# Tuning a nanobody against yeast glucosamine 6-phosphate N-acetyltransferase

The surface this nanobody covers on *Saccharomyces cerevisiae* glucosamine 6-phosphate N-acetyltransferase takes in the N-terminal segment, an early strand, a highly charged loop and parts of nearby helices. It offers a mix of hydrophobic side chains, exposed backbone groups and charges of both signs.

The target sequence: SLPDGFYIRRMEEGDLEQVTETLKVLTTVGTITPESFSKLIKYWNEATVWNDNEDKKIMQYNPMVIVDKRTETVAATGNIIIERKIIHELGLCGHIEDIAVNSKYQGQGLGKLLIDQLVTIGFDYGCYKIILDCDEKNVKFYEKCGFSNAGVEMQIRK

The starting nanobody (VHH): EVQLVESGGGVVQPGGSLRLSCAASGFKINDVDMYWYRQAAGIERELIAYILINGLKEYVDSVKGRFTISRDNSENTMYLQMNSLRAEDTGLYYCARYDPLRGRKSGEGLIPDHWGQGTLVTVSS

Here is the predicted structure of the unmutated complex.
């Protein structure tokens, strides 16, 4: 559960500046215009995963931010993406991506809290598992979040 | 027209329980983020619990473990089960909604777009 003074919500168009600044701790973000960010948010907000239960809407993209209530500063950002698969009887798999904690807020346990919240979203949607990839240096961190090492990531880059 | 109507408030002794209801009309309750706020006399409203469109639930520390938020989509109603009530829980309880898919402008705090009228909870011995 989040400490007092913070809340969690879905990422919105107005978060462009703060989210891109926060994500720089991970990798290259580049230049993103307000117009192109708005298109991304609209795309994410319209994407759902098929579900026969009309009372349980499943969002394919779940970009979440933890916000400092006092300053309305984005303290952490992360995404869980929900994939419908053939295996596990048309099962759902959650993919956690792009976890970053704003440098001003590091060392307060917000990273683990965000991961815990994304895992909750995935399991509430009915995912049979939730996966992520990480550098070897972060394995111990994710083990503290309840993950176990299930193998290695393979990539080809352009 | 979007409407939110709270009910279930009342007078209860410390240690007692109450269940608040927030009946919604004009929208589906599972399409938006839903919030419970409370307001004690002379104090600003405080967010105490919420359930997001994706089902994530959160509570402030002072009610965690004692209050449970839930929703019943078939009744289009949100609930707040309040157990182990304390004198400090006395106040006017509001439900509120926020459509996270329409967003808000940068720099604006979390501002619900609709509020109920409130239901009074009094915890006294």
């Amino acid at each position: 559960s989040l400490p007092d003074g913070f809340y969690i919500r879905r990422m919105e168009e107005g978060d462009l500046e703060q989210v891109t600044e926060t994500l720089k701790v991970l990798t290259t973000v580049g230049t993103i215009t307000p117009e192109s960010f708005s298109k991304l948010i609209k795309y994410w907000n319209e994407a759902t995963v098929w579900n026969d239960n009309e009372d349980k809407k499943i969002m394919q993209y779940n970009p979440m931010v933890i916000v400092d209530k006092r300053t309305e500063t984005v303290a952490a950002t992360g995404n869980i993406i929900i994939e419908r698969k053939i295996i596990h009887e048309l099962g759902l798999c959650g993919h956690i991506e792009d976890i970053a904690v704003n440098s001003k807020y590091q060392g307060q346990g917000l990273g683990k809290l965000l991961i815990d919240q994304l895992v909750t979203i995935g399991f509430d949607y009915g995912c049979y598992k939730i996966i992520l990839d990480c550098d070897e240096k972060n394995v111990k961190f994710y083990e503290k979040c309840g993950f176990s090492n299930a193998g290695v990531e393979m990539q080809i880059r352009k | 027209e979007v409407q939110l109507v709270e009910s279930g408030g009342g007078v209860v002794q410390p240690g007692g329980s109450l269940r608040l209801s927030c009946a919604a009309s004009g929208f589906k309750i599972n399409d938006v983020d839903m919030y419970w706020y409370r307001q004690a006399a002379g104090i600003e409203r405080e967010l105490i619990a919420y359930i997001l469109i994706n089902g994530l639930k959160e509570y402030v520390d002072s009610v965690k473990g004692r209050f449970t938020i839930s929703r019943d989509n078939s009744e289009n109603t949100m609930y707040l089960q309040m157990n182990s009530l304390r004198a400090e829980d006395t106040g006017l309880y509001y439900c509120a909604r926020y459509d996270p898919l329409r967003g808000r402008k940068s720099g604006e705090g979390l501002i619900p777009d609709h509020w109920g009228q409130g239901t009074l909870v009094t915890v006294s011995s």

All structures and binding effects here are computed, and none is measured. Numbering runs sequentially along each chain rather than following an antibody scheme. Each round is compared with the baseline, meaning the best design so far.

## Round 1: p.Pro100Asn

Binder Pro100, in CDR3, rests against target Arg10. The prediction is that p.Pro100Asn leaves the nanobody binding far less tightly, so proline stays.

The variant cannot be placed reliably on the target, which leaves no new contacts to interpret. Proline restricts the backbone, and a plausible inference is that it holds CDR3 in shape as well as providing a nonpolar contact.

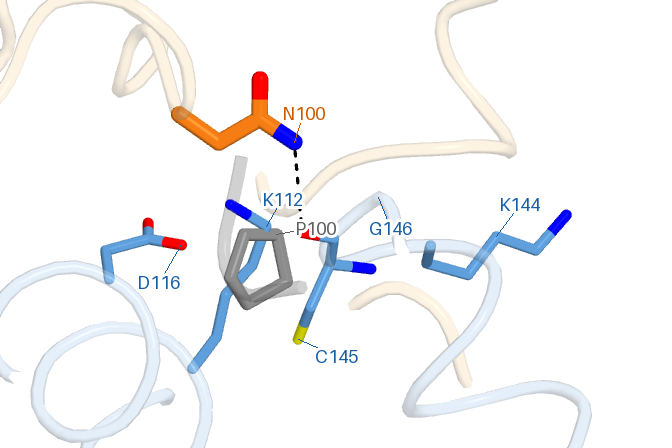
The p.Pro100Asn site, with the old binder laid onto the new pose, shows the old side chain in gray, the new one in orange and target residues including Lys112, Asp116 and Lys144 in blue. Each close-up shows one of several predicted models, with close polar atoms joined by dashes; the discussion ignores those that don't recur across predictions.

## Round 2: p.Glu58Leu

In the binder's CDR2, Glu58 hydrogen-bonds to target Ser1, Gln117 and the backbone of Leu2, and also lies against Leu2. Modelled binding after p.Glu58Leu remains comparable, and the baseline stands.

Leucine gives up those bonds and contacts target Ile8. Binder Pro100 gains a backbone hydrogen bond to target Asn45, while binder Tyr50 loses its packing against target Ile8 and binder Asp61 lets go of target Asp4. The gains may simply offset the losses.

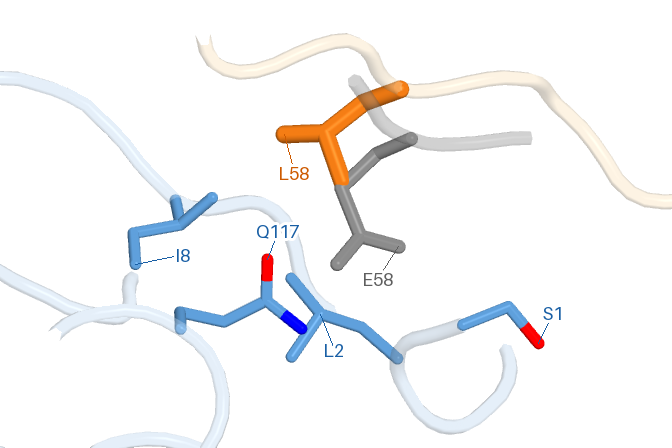
The p.Glu58Leu change is shown with target Ser1, Leu2, Ile8 and Gln117.

## Round 3: p.Gly55Lys

Binder Gly55, also in CDR2, only grazes target Asp124. Predicted affinity following p.Gly55Lys turns out lower, so glycine is kept.

The lysine reaches Asp124 but brings its positive charge close to target Lys56. Framework Asn73 loses its hold on target Asp55, although CDR3 picks up backbone hydrogen bonds. Charge repulsion may be responsible, or the turn may need glycine's conformational freedom.

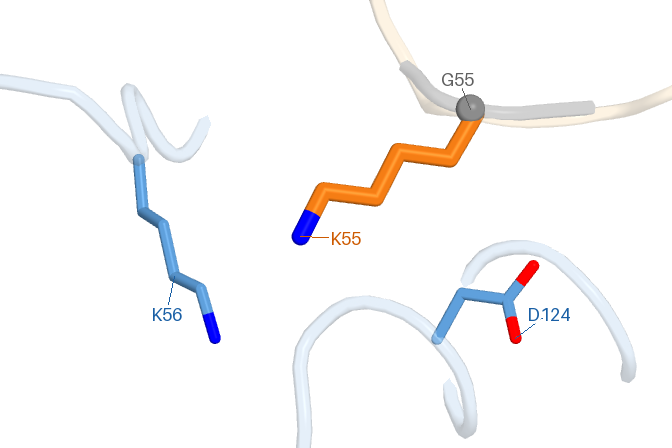
The p.Gly55Lys change appears beside target Lys56 and Asp124.

## Round 4: p.Glu108Arg

CDR3 Glu108 sits just within reach of target Glu72. Compared with the baseline, the binder carrying p.Glu108Arg shows a predicted gain in affinity and becomes the new baseline.

Arg108 has no persistent partner in this model, and binder Ser106 loses its contacts with target Gly14, so direct contacts do not explain the gain. Electrostatics might, since a positive charge replaces a negative one near a target glutamate.

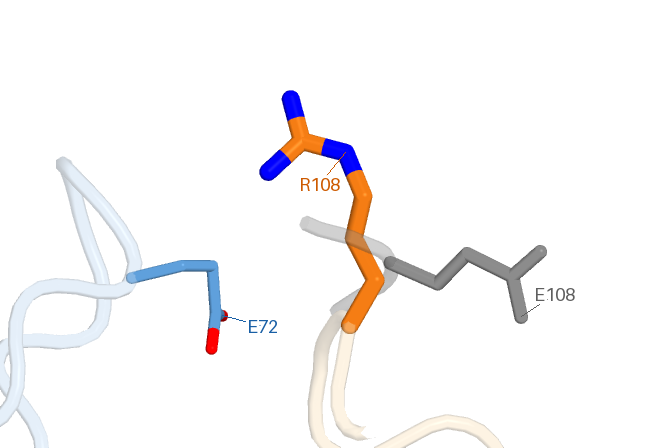
The p.Glu108Arg change is drawn with target Glu72.

## Round 5: p.Arg104Asn

CDR3 Arg104 forms a salt bridge with target Glu12 in the starting model, but in the current baseline it merely brushes target Glu13. The p.Arg104Asn change is expected to leave the nanobody binding less tightly and is dropped.

Asparagine skims target Glu12, Glu13 and Gly14. Elsewhere, binder Lys28 gains a salt bridge with target Asp55, while contacts with target Ser1 are lost. Arginine may be useful for its attraction to this acidic stretch even without a fixed partner.

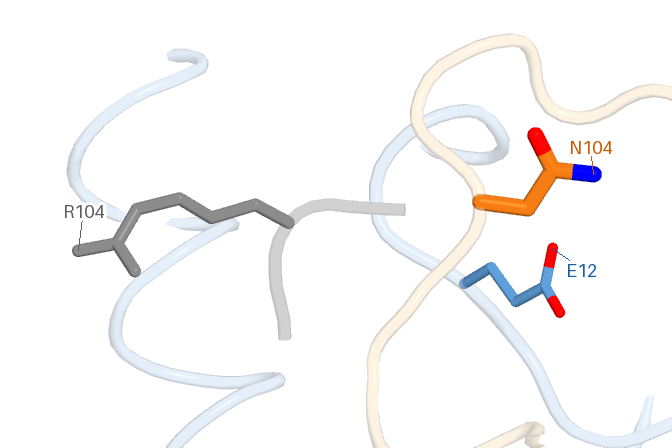
The p.Arg104Asn change is shown with target Glu12, the old binder laid onto the new pose.

## Round 6: p.Ser106His

CDR3 Ser106 has no lasting contact with the target in this baseline. Computed binding after p.Ser106His remains comparable, so serine stays.

Histidine finds no partner either, though the backbone of binder Arg104 gains a hydrogen bond to target Glu12. The position seems to lie far enough from the surface to tolerate a larger side chain.

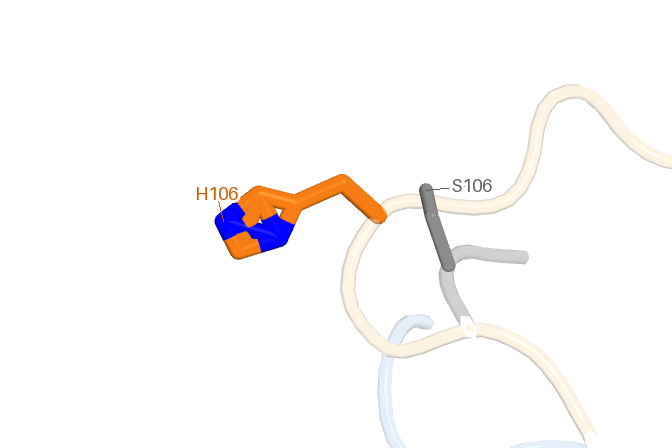
The p.Ser106His change has no target residue close enough to be drawn.

## Round 7: p.Gly107Arg

CDR3 Gly107 makes only a glancing contact with target Gly14. Predicted affinity following p.Gly107Arg is essentially unchanged, and the change is not carried forward.

The arginine lies against target Gly14, Asp15, Gln18 and Glu72, forming a salt bridge with Asp15 and hydrogen bonds to Gln18 and the Glu72 backbone. It also approaches target Arg9. That repulsion, along with the cost of ordering a long side chain, could cancel the benefit of the added contacts.

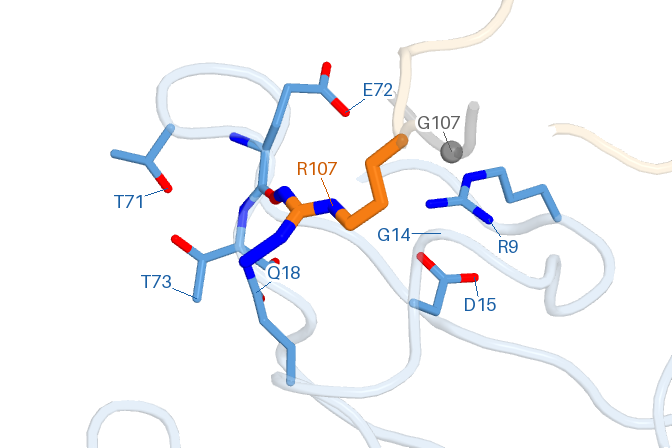
The p.Gly107Arg change is shown among target residues including Arg9, Gly14, Asp15, Gln18 and Glu72.

## Round 8: p.Arg104Pro

Here again the old residue is CDR3 Arg104, at the fringe of target Glu13. Against the baseline, the binder carrying p.Arg104Pro shows a modelled loss of affinity, so arginine remains.

Proline hardly reaches target Glu12. Binder Lys105 gains a salt bridge with target Glu13, but binder Pro100 and Leu52 lose their packing against target Arg10 and Ile8, respectively. The missing charge could again matter, with a stiffened backbone possibly adding to the cost.

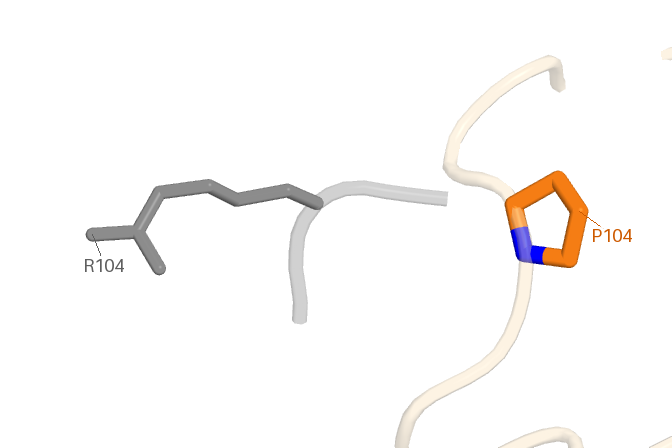
The p.Arg104Pro change is shown with the old binder laid onto the new pose and no target residue near enough to draw.

## Round 9: p.Arg104Tyr

This change puts an aromatic ring in place of binder Arg104 and its light contact with target Glu13. The prediction is that p.Arg104Tyr leaves the nanobody binding less tightly, and the baseline holds.

Tyrosine settles against target Glu12, Ile41 and Lys42, and its backbone hydrogen-bonds to that of Glu13. Even so, it falls behind arginine, as asparagine and proline do. All three remove the positive charge, which is the simplest shared explanation.

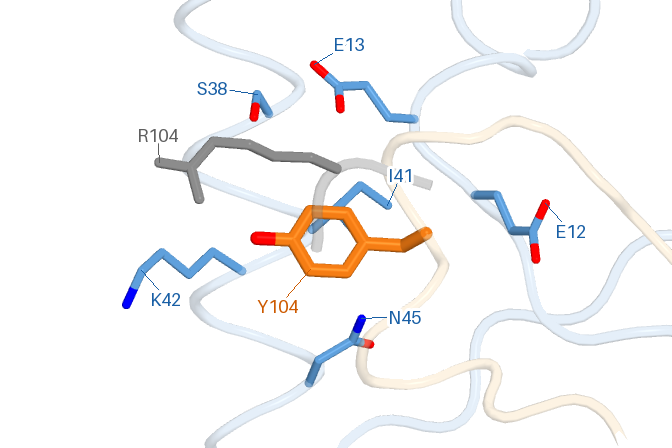
The p.Arg104Tyr change, with the old binder laid onto the new pose, appears near target residues including Glu12, Glu13, Ile41 and Lys42.

## Round 10: p.Leu101Asn

CDR3 Leu101 nestles among target Arg10, Asn45 and Met59, with a hydrogen bond from its backbone to Asn45. Modelled binding after p.Leu101Asn deteriorates sharply, so leucine is retained.

Asparagine hydrogen-bonds to Asn45 but reproduces none of the packing. Binder Tyr50 and Leu52 also stop packing against target Ile8. The two side chains are similar in size, which suggests that this site depends on leucine's nonpolar surface.

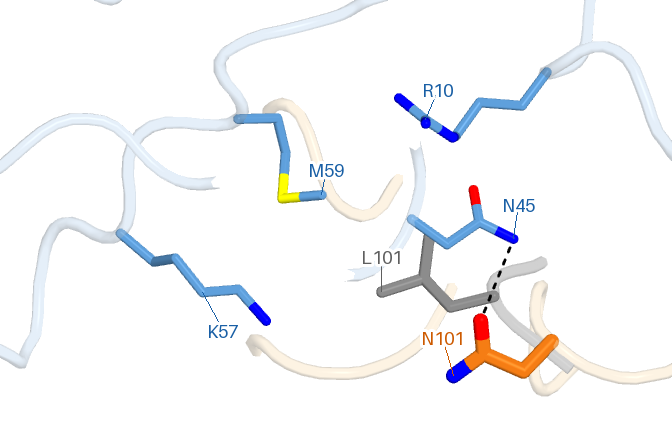
The p.Leu101Asn change is drawn with target Arg10, Asn45, Lys57 and Met59.

## Round 11: p.Glu58Gln

CDR2 Glu58 now lies against target Ser1 and Leu2 and hydrogen-bonds to Gln117 and the Leu2 backbone. Predicted affinity following p.Glu58Gln turns out slightly higher, making this the new baseline.

Glutamine preserves those hydrogen bonds and touches target Ile8, although binder Tyr50 and Leu52 lose their packing there and binder Lys64 loses its bond to target Ser1. A neutral amide is generally easier to bury than a carboxylate. That may explain the small gain, since leucine also removes the charge but sacrifices the bonds and only breaks even.

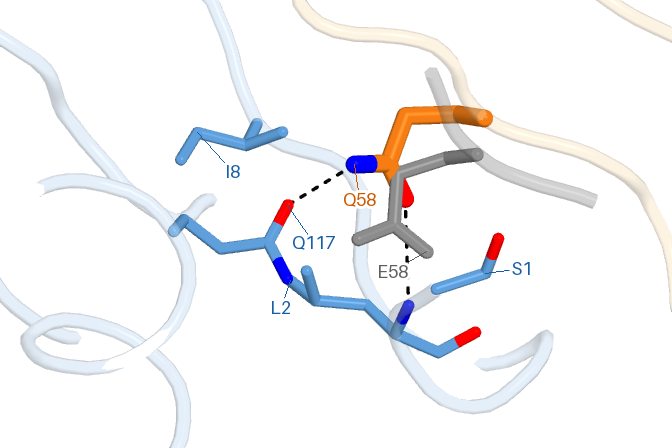
The p.Glu58Gln change appears with target Ser1, Leu2, Ile8 and Gln117.

## Round 12: p.Asn30Ser

Binder Asn30, in CDR1, sits loosely beside the target loop from Glu54 to Lys57. Relative to the baseline, the binder carrying p.Asn30Ser shows no real change in computed affinity and is not adopted.

Serine only brushes target Asp55, while binder Arg108 gains a hydrogen bond to the backbone of target Glu72. Exchanging one small polar residue for another apparently leaves the loop just as weakly engaged.

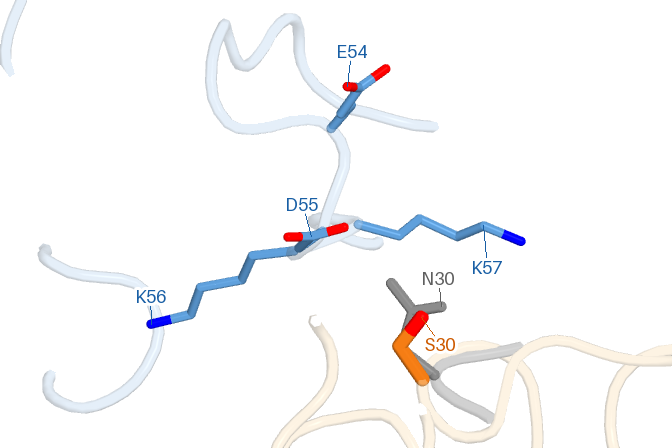
The p.Asn30Ser change is shown beside target Glu54, Asp55, Lys56 and Lys57.

## Round 13: p.Asn30Leu

The same binder Asn30, skirting target Glu54 to Lys57, now becomes leucine. The p.Asn30Leu change is expected to leave the nanobody binding more tightly, and it joins the baseline.

Leucine fits against target Asp55 and Lys57, and binder Ile53 gains contact with target Met59. Even charged residues offer nonpolar surface, particularly along lysine's carbon chain. Leucine probably uses that surface better than asparagine or serine can.

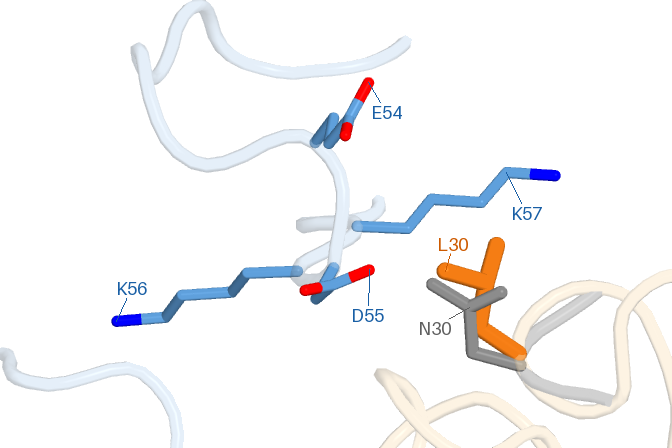
The p.Asn30Leu change is shown beside target Glu54, Asp55, Lys56 and Lys57.

## Round 14: p.Tyr98Arg

CDR3 Tyr98 leans on target Glu12 and hydrogen-bonds to it. Predicted binding after p.Tyr98Arg remains comparable, so tyrosine stays.

Arginine forms a salt bridge with Glu12 instead. Binder Gln58 and Lys105 gain contacts with target Leu2 and Gly14, respectively, while binder Asp61 loses those with target Asp4. The two ways of engaging the glutamate seem roughly equivalent.

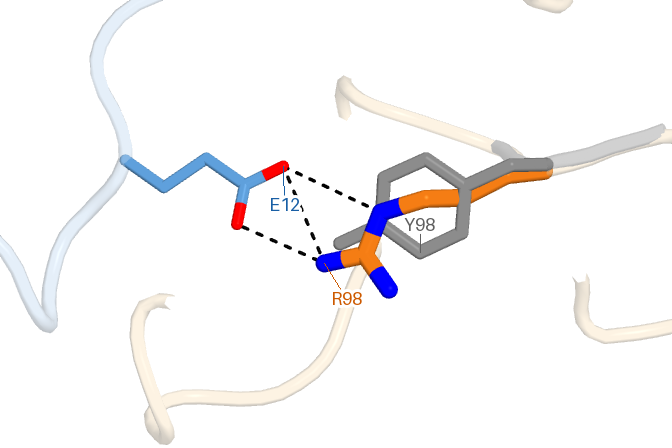
The p.Tyr98Arg change is drawn with target Glu12.

## What this target wants from a binder

The best design carries p.Asn30Leu/p.Glu58Gln/p.Glu108Arg. It is predicted to bind far better than the starting nanobody, and its interface is modelled with confidence. In this model, binder Arg108 does rest against target Glu72.

The final sequence: EVQLVESGGGVVQPGGSLRLSCAASGFKILDVDMYWYRQAAGIERELIAYILINGLKQYVDSVKGRFTISRDNSENTMYLQMNSLRAEDTGLYYCARYDPLRGRKSGRGLIPDHWGQGTLVTVSS

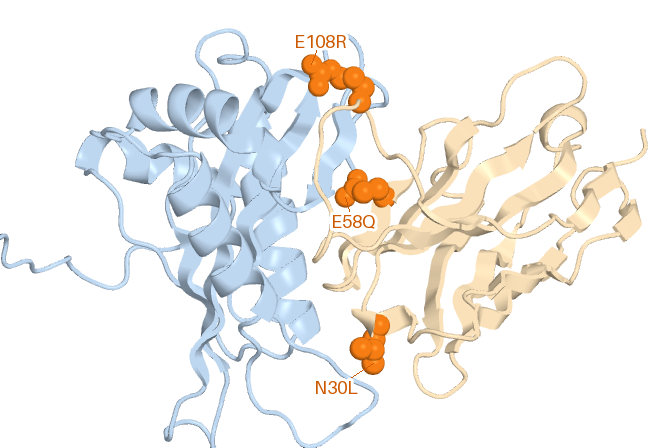
The whole final complex shows the target in pale blue, the binder in pale orange and the side chains that differ from the start as orange spheres.

The predictions favor keeping binder Pro100 and Leu101, where asparagine is most damaging. Leu101 supplies nonpolar contact with target Arg10, Asn45 and Met59, while proline's role may be mainly structural. Binder Asn54 and Leu56 cover the target helix around Ile121, though their importance is untested.

Around that core, the predictions favor a hydrophobic leucine at binder position 30, arginines at 104 and 108 near target glutamates and, slightly, a neutral hydrogen-bonding amide at 58. Position 98 accepts tyrosine or arginine opposite target Glu12, and the larger side chains tried at 106 and 107 bring no predicted benefit. They argue against making position 101 polar, removing the charge at 104, or replacing Gly55 with a lysine beside target Lys56.